The target is VacJ from Betaproteobacteria.

Target sequence: MFEVNRSIALLRPQAPFLAWLKSLPGGIDPQLTLDALSADCNALLIPPAEDADDARRFVQQRYRQLFEAELADWCEDESLWPQNISPNLFQQWFRVEIHSVLTDLVEEPLEREAFAPLDLDGRAE

Starting nanobody sequence: QLQLVESGGGLVQAGGSMRLSCAASRNVYRYPMGWHRQAPGKQRELVAKIHGDIKFYADSVKGRFTISRDNTKNTVYLQMNSLKVEDTAVYYCAAKLRGRSPTYWGQGTQVTVSS

Computed backbone of the complex, before any changes:
Amino acid sequence: MFEVNRSIALLRPQAPFLAWLKSLPGGIDPQLTLDALSADCNALLIPPAEDADDARRFVQQRYRQLFEAELADWCEDESLWPQNISPNLFQQWFRVEIHSVLTDLVEEPLEREAFAPLDLDGRAE
Amino acid sequence: QLQLVESGGGLVQAGGSMRLSCAASRNVYRYPMGWHRQAPGKQRELVAKIHGDIKFYADSVKGRFTISRDNTKNTVYLQMNSLKVEDTAVYYCAAKLRGRSPTYWGQGTQVTVSS
């Protein structure tokens, strides 16, 4: 077993995200619950969390990338996304849940493959 | 990378049923997957999507089509019942690995519904 130089943040969807999903054109199950939506949340590797507020701030500073990634997973039509993506909106739609201890049970080293999120300093094309 | 291979298409009479399969070259358990279709002269449209256990259907197929996933086989299915002539199209499997990553597409399988 290995200790790693990372903590974890779970990105838990909240009621506004569920309401948005139910508002999309098409046939998402109207009986979908927040618990069902949260059963398999996006887990983010973050720097070691010695202070939960600092760890949440690390995530919140990246709100646009994270928000847009979650929206894109469910709806590729950006005209249907919330128009004023902001740190406050992100905090309403997601709860950031910090877990400081991360144990690696796999003997093989962690491997990473880059995927290309759009540069958030520039405009997404 | 990720490869998707569709199968199960063909010719079927209106009112009939057909099941499409999409085999992925690696584990896609945690990724959104779905089916799109493109009829001649029309734009590609979403038919059904599965994200975790959550399913989404286009209004035109709701109640007639069912999407499902077998994670042990890395395979997504589209069960199509009560087929109509307007369901005639090339059906494409799609997967999105996360975020704003490109969508991976299969090569498509033809479904032809005759009256």

All structures and binding effects here are computed by a model rather than measured.

## Variant 1: R98P and G99L

With R98P and G99L in the binder's CDR3, predicted affinity falls, so the starting design remains the baseline. Both original residues engage target D73, R98 through a salt bridge and G99 through a backbone hydrogen bond. The variant cannot be placed reliably on the target. Proline removes a charge and both swaps restrict the backbone, either of which could explain the loss.

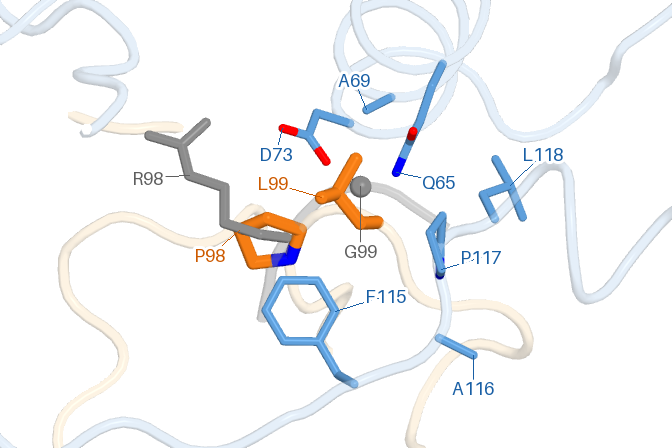
R98P and G99L near target A69, D73 and F115, with old side chains in gray, new ones in orange and target residues in blue. Here and below, any dashes link polar atoms that lie close in one sampled model; the discussion ignores those that don't recur across predictions.

## Variant 2: Y29F and R30G

The CDR1 swaps Y29F and R30G leave predicted affinity about level, and neither is kept. Binder position 29 only grazes target D40 with either ring. Binder R30 forms a salt bridge with D40 that glycine cannot make, so this bridge appears dispensable.

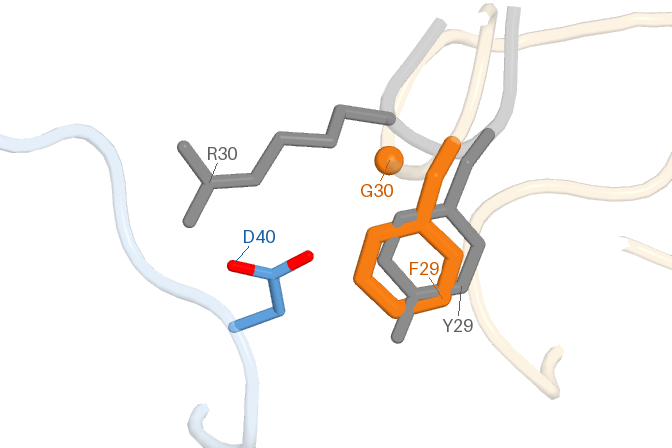
Y29F and R30G beside target D40.

## Variant 3: R30D and S101M

Pairing R30D with S101M is strongly disfavored by the calculation, and no dependable pose emerges. In the baseline, binder S101 merely brushes target F115, while R30 pairs with target D40. Since glycine is tolerated at position 30, repulsion between two aspartates is a likelier cause than the missing bridge, although methionine may contribute.

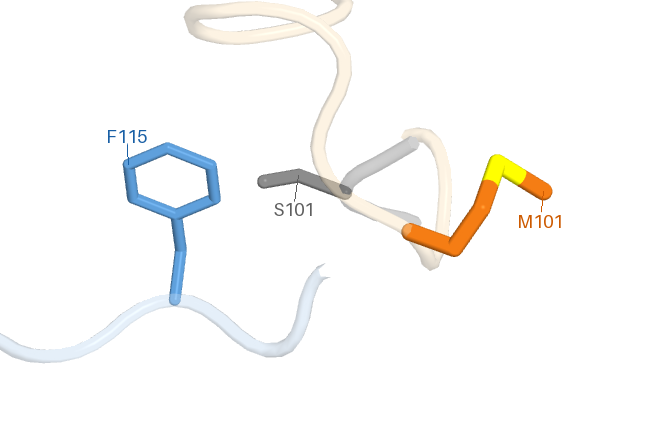
S101M near target F115, with the variant overlaid on the baseline pose.

## Variant 4: R26L and R30T

R26L and R30T together lower predicted affinity. Binder R26 has only a glancing contact with target E113, and the bridge from R30 to target D40 already seems expendable, so the old contacts explain little. The new pose is uncertain. Losing two positive charges may weaken the overall attraction to this acidic surface.

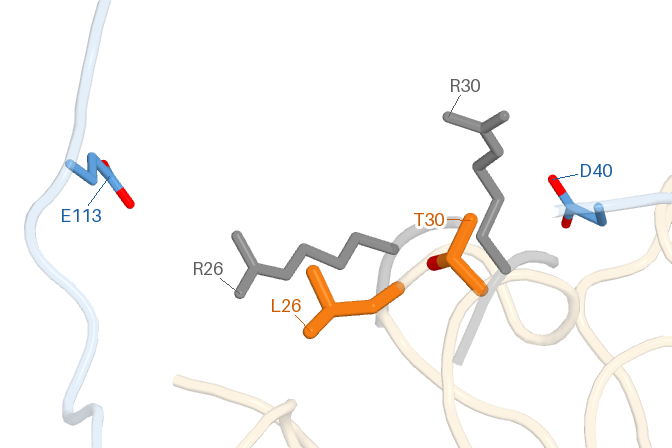
R26L and R30T with target D40 and E113.

## Variant 5: R100K and T103N

After R100K and T103N, predicted affinity falls and the binding geometry is unresolved. In the baseline, binder R100 bridges target E68 and E78 and rests against W81, while binder T103 hydrogen bonds to target E76. Lysine keeps the charge and asparagine stays polar, so a change in reach or hydrogen-bond geometry at either site may be responsible.

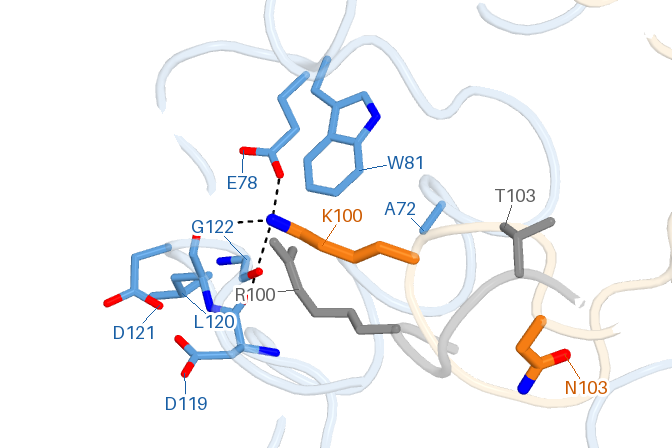
R100K and T103N among target residues including A72, E78 and W81.

## Variant 6: I54L and Y57F

The CDR2 swaps I54L and Y57F send predicted affinity sharply down, leaving no trustworthy pose. Binder I54 sits in a hydrophobic pocket formed by target I28, L32, L37 and W74. Binder Y57 bonds to target G27 backbone to backbone, which phenylalanine could also do. Suspicion therefore leans toward leucine's different branching, though the pair does not isolate it.

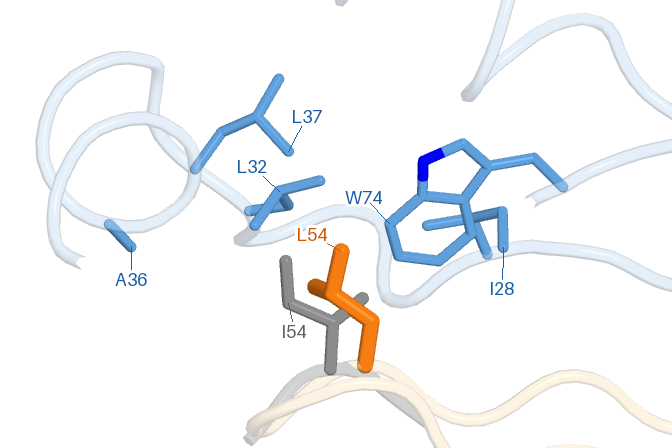
I54L amid target I28, L32, A36, L37 and W74.

## Variant 7: I54M and G99F

Combining I54M with G99F is heavily disfavored, and the model cannot settle on a placement. Methionine offers the target's hydrophobic pocket a long, flexible chain in place of compact isoleucine. Phenylalanine adds a ring where the binder backbone approaches target D73. Either could spoil a close fit.

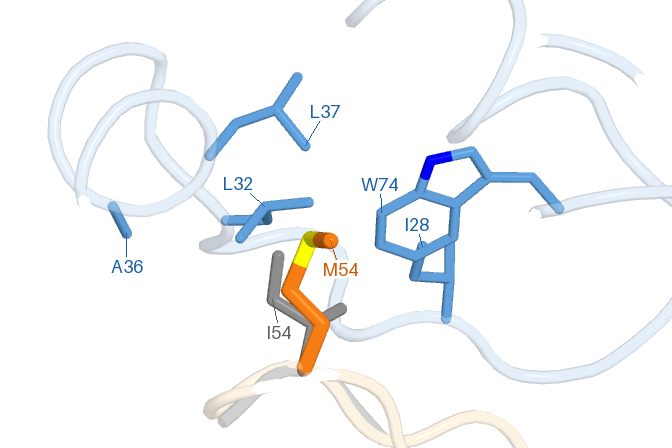
I54M overlaid on the baseline pose, with target I28, L32, L37 and W74.

## Variant 8: F56L and R100H

F56L and R100H make little difference to predicted affinity, and the baseline stands. Binder F56 lies against target P25, G26 and I28, whereas leucine only skims P25 and G27. Binder H100 meets target Q65 instead of E68, E78 and W81. Hydrogen bonds from binder K49 to target W74 and from binder G99 to target D73 also disappear. The contacts do not explain why these losses cost so little.

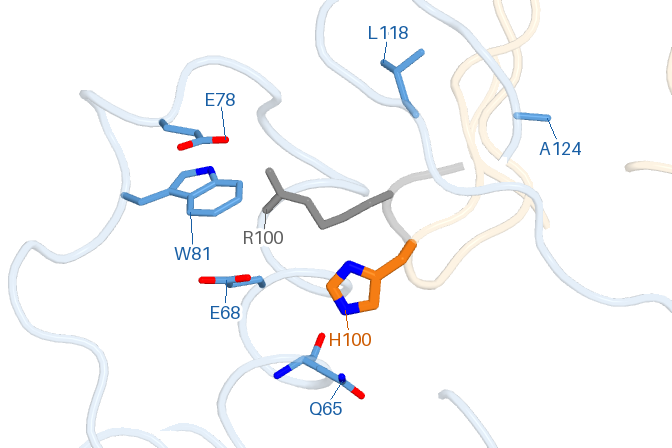
R100H with target Q65, E68, E78 and W81.

## Variant 9: H51F and G99S

H51F with G99S produces a large drop in predicted affinity and no credible pose. Binder H51 normally lies against target D73 and W74, where a polar ring may suit the neighboring carboxylate better than phenylalanine does. Alternatively, binder position 99 may need a backbone shape that favors glycine over even a small residue like serine.

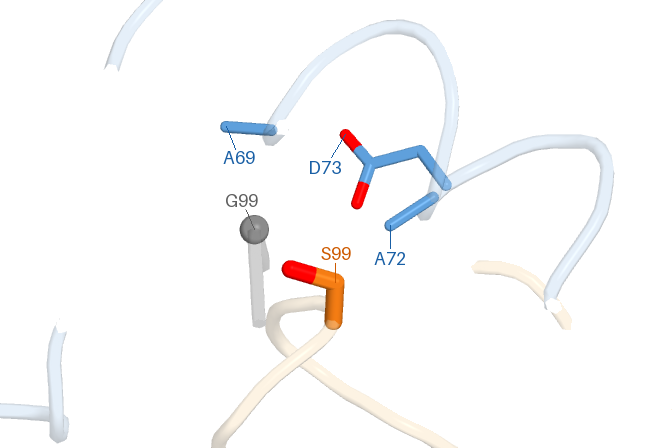
G99S beside target A69, A72 and D73.

## Variant 10: F56D and R100K

When F56D accompanies R100K, predicted affinity falls steeply, and the new contacts cannot be assigned. Aspartate would bring a charge to the largely nonpolar patch at target P25, G26 and I28, plausibly a greater burden than leucine. Lysine may also bridge target E68 and E78 less well, but its share is unknown.

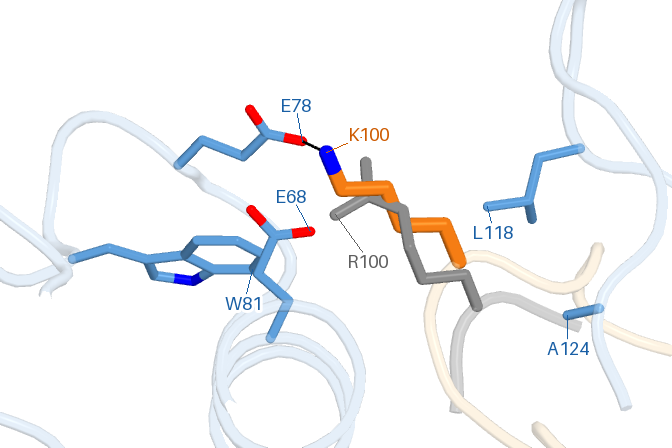
R100K near target E68, E78 and W81.

## Variant 11: R98F and G99Y

The aromatic pair R98F and G99Y is strongly disfavored by the calculation. No reliable complex is predicted, but the chemistry suggests a cause: target D73 loses its salt-bridge partner, and two bulky rings must fit where the binder loop runs close to the target helix.

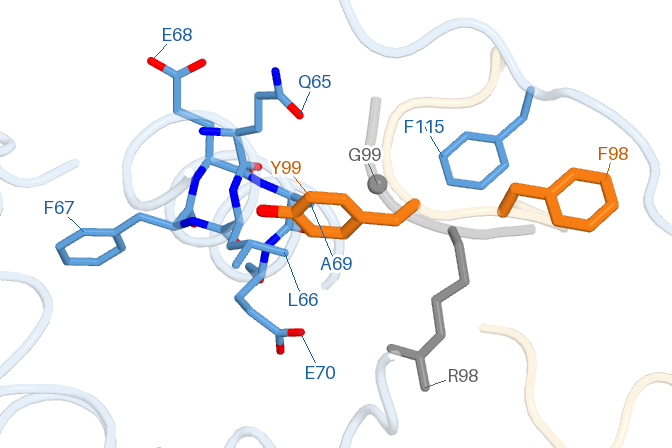
R98F and G99Y overlaid on the baseline pose, near target Q65 through E70 and F115.

## Variant 12: P32I and G52N

With P32I and G52N, predicted affinity rises sharply, and this variant becomes the baseline. Binder I32 touches target D73 as proline did, while binder N52 reaches target D40 from a position that had no stable contact. The nanobody shifts, gaining a hydrogen bond from its framework D59 to the backbone of target G26 and losing the one from its T103 to target E76. The gain may reflect this reseating as well as the added contact, and neither swap can be credited alone.

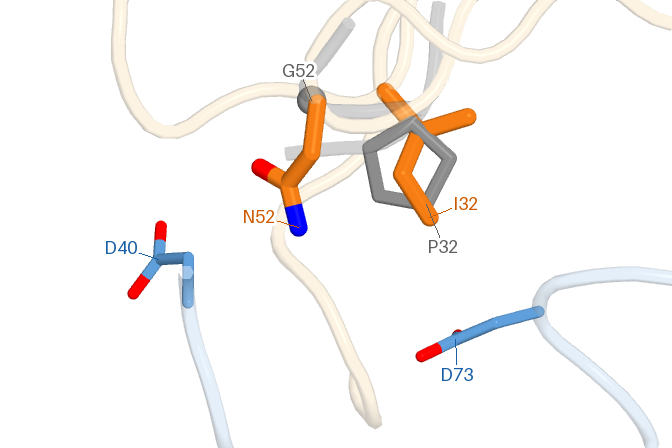
P32I and G52N with target D40 and D73.

## Variant 13: I32L and I54Y

Adding I32L and I54Y to the new baseline greatly lowers predicted affinity. The pose moves, although binder L32 still meets target D73. Binder Y54 contacts target L32 and A36 but gives up I28, L37 and W74. Tyrosine seems too large for the pocket that isoleucine fills, though the swap at position 32 may also matter.

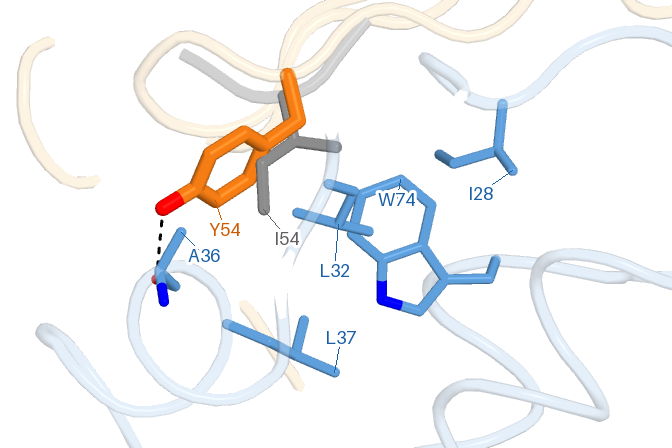
I54Y among target I28, L32, A36, L37 and W74.

## Variant 14: P102A and T103A

P102A and T103A are roughly neutral in the calculation and are not carried forward. Neither binder position has a persistent target contact before or after, which fits their tolerance of alanine. A new contact between binder R98 and target C41 brings no evident benefit.

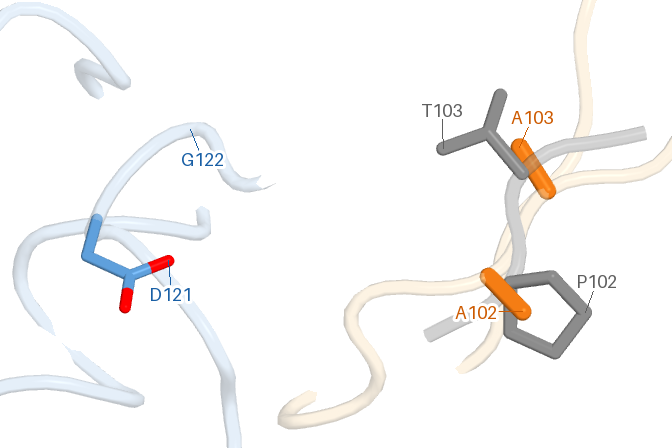
P102A and T103A with target D121 and G122.

## Variant 15: N52K and K55A

The pair N52K and K55A is favored by the calculation and joins the baseline. Binder K52 keeps the contact with target D40 and adds hydrogen bonds to that residue's backbone and to target N42. Binder K49 also settles against target W74. Binder position 55 remains at the fringe of target G27, I28 and D29. The reach and charge of K52 offer the most apparent explanation, although its effect is not isolated.

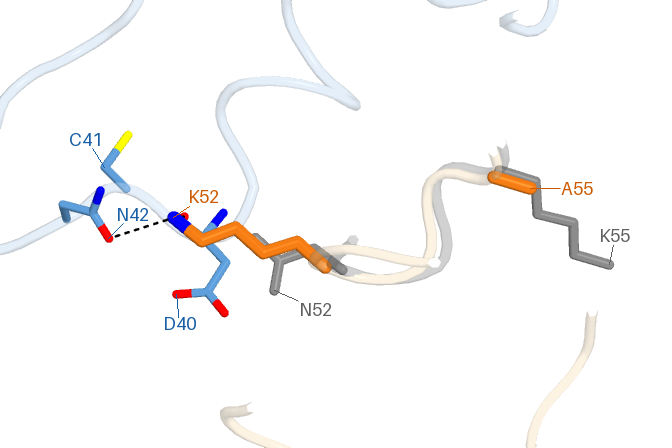
N52K and K55A, shown with target D40, C41 and N42.

## Variant 16: K52F and A55I

On introducing K52F and A55I, predicted affinity falls. Binder F52 lies against target A39 and D40 but cannot donate lysine's hydrogen bonds, while binder I55 stays peripheral. The pose shifts: binder K49 and K96 trade their bonds to target W74 and E76 for bonds to D73, and binder H51 leaves target D73 to hydrogen bond with D40. These replacements apparently fail to compensate.

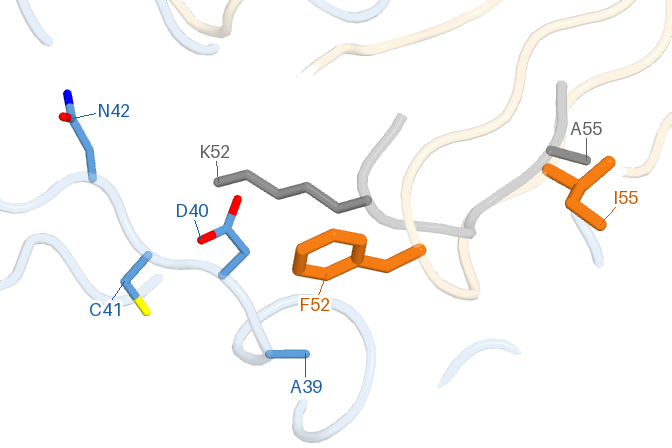
K52F and A55I, shown with target A39 through N42.

## Variant 17: F56Y and R98Y

F56Y and R98Y are jointly disfavored. Binder F56, which now rests against target L24, gains contacts with target G26 and I28 as tyrosine, including a hydrogen bond to the G26 backbone. Binder Y98 exchanges arginine's salt bridges to target E70 and D73 for hydrogen bonds to N42 and E70. Elsewhere, binder K49 and K96 gain hydrogen bonds, but K52 loses target N42 and R100 loses target E68 and A72. The lost charge pairing probably outweighs the additions.

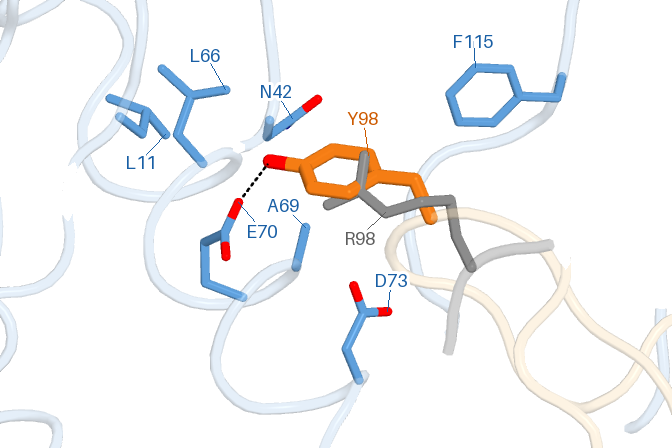
R98Y near target N42, A69, E70, D73 and F115.

## Variant 18: I54V and R100S

Shortening two side chains through I54V and R100S reduces predicted affinity. Valine retains target L32 and W74 but no longer reaches I28 or L37, and serine forfeits the bridges to target E68 and E78. Binder Y57 loses its backbone bond to target G27, despite new contacts nearby from binder F56 and K62. Because variant 8 loses the same bridges without a net penalty, an underfilled pocket is a plausible cause.

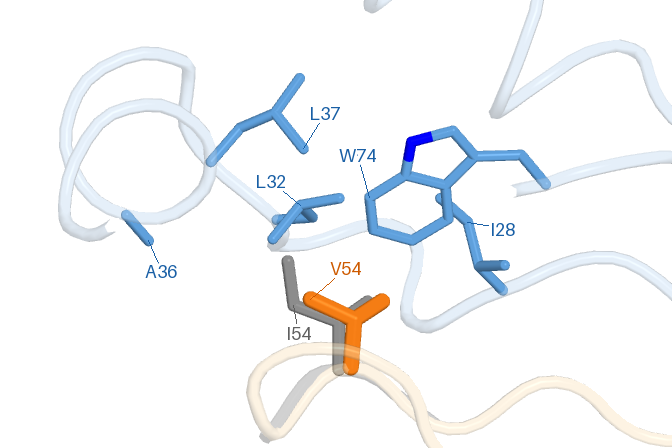
I54V with target I28, L32, A36, L37 and W74.

## Variant 19: K52D and S101Y

With K52D and S101Y, predicted affinity declines. Aspartate replaces lysine's hydrogen bonds with a negative charge close to target D40, making repulsion a likely contributor. Binder Y101 lacks even serine's faint contact with target F115, and binder R100 loses touch with target A72.

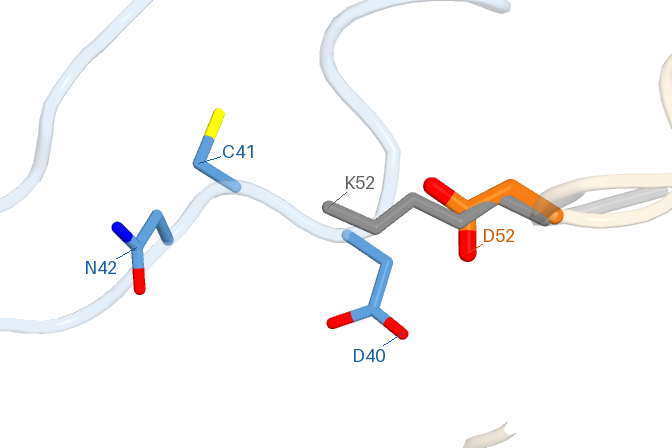
K52D beside target D40, C41 and N42.

## The final design

The best design is variant 15, which carries P32I, G52K and K55A relative to the start. Its predicted affinity is far higher than the starting design's, and its interface is modelled with confidence.

Final sequence: QLQLVESGGGLVQAGGSMRLSCAASRNVYRYIMGWHRQAPGKQRELVAKIHKDIAFYADSVKGRFTISRDNTKNTVYLQMNSLKVEDTAVYYCAAKLRGRSPTYWGQGTQVTVSS

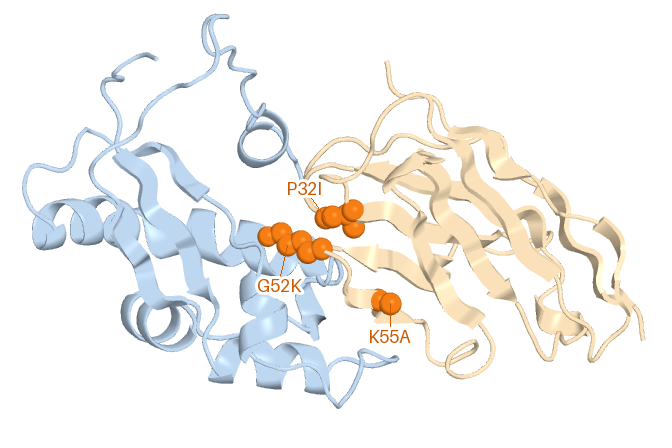
The final complex, with the target in pale blue, the binder in pale orange and side chains that differ from the start as orange spheres.

## What VacJ wants from a binder

The predictions favor a closely fitted hydrophobic anchor alongside positive charges and hydrogen-bond donors. The anchor is binder I54, seated among target I28, L32, L37 and W74. Every variant replacing it is disfavored, though each includes a second swap. Nearby, a hydrophobic residue suits binder position 56, while binder Y57 and D59 bond to the target backbone at G27 and G26.

Lysine is the preferred residue among those tried at binder position 52, where it reaches target D40 and N42. Binder I32, K49 and H51 cover target D73 and W74. In CDR3, K96, R98 and R100 pair with the target's acidic E76, E70, D73, E68 and E78. The calculation supports keeping R98 and a glycine at 99, with more mixed evidence for R100.

Binder positions 29, 102 and 103 appear to tolerate modest swaps. The predictions argue against aspartate at binder positions 30, 52 and 56, against bulk at 99, and against changing the size or branching of the anchor at 54.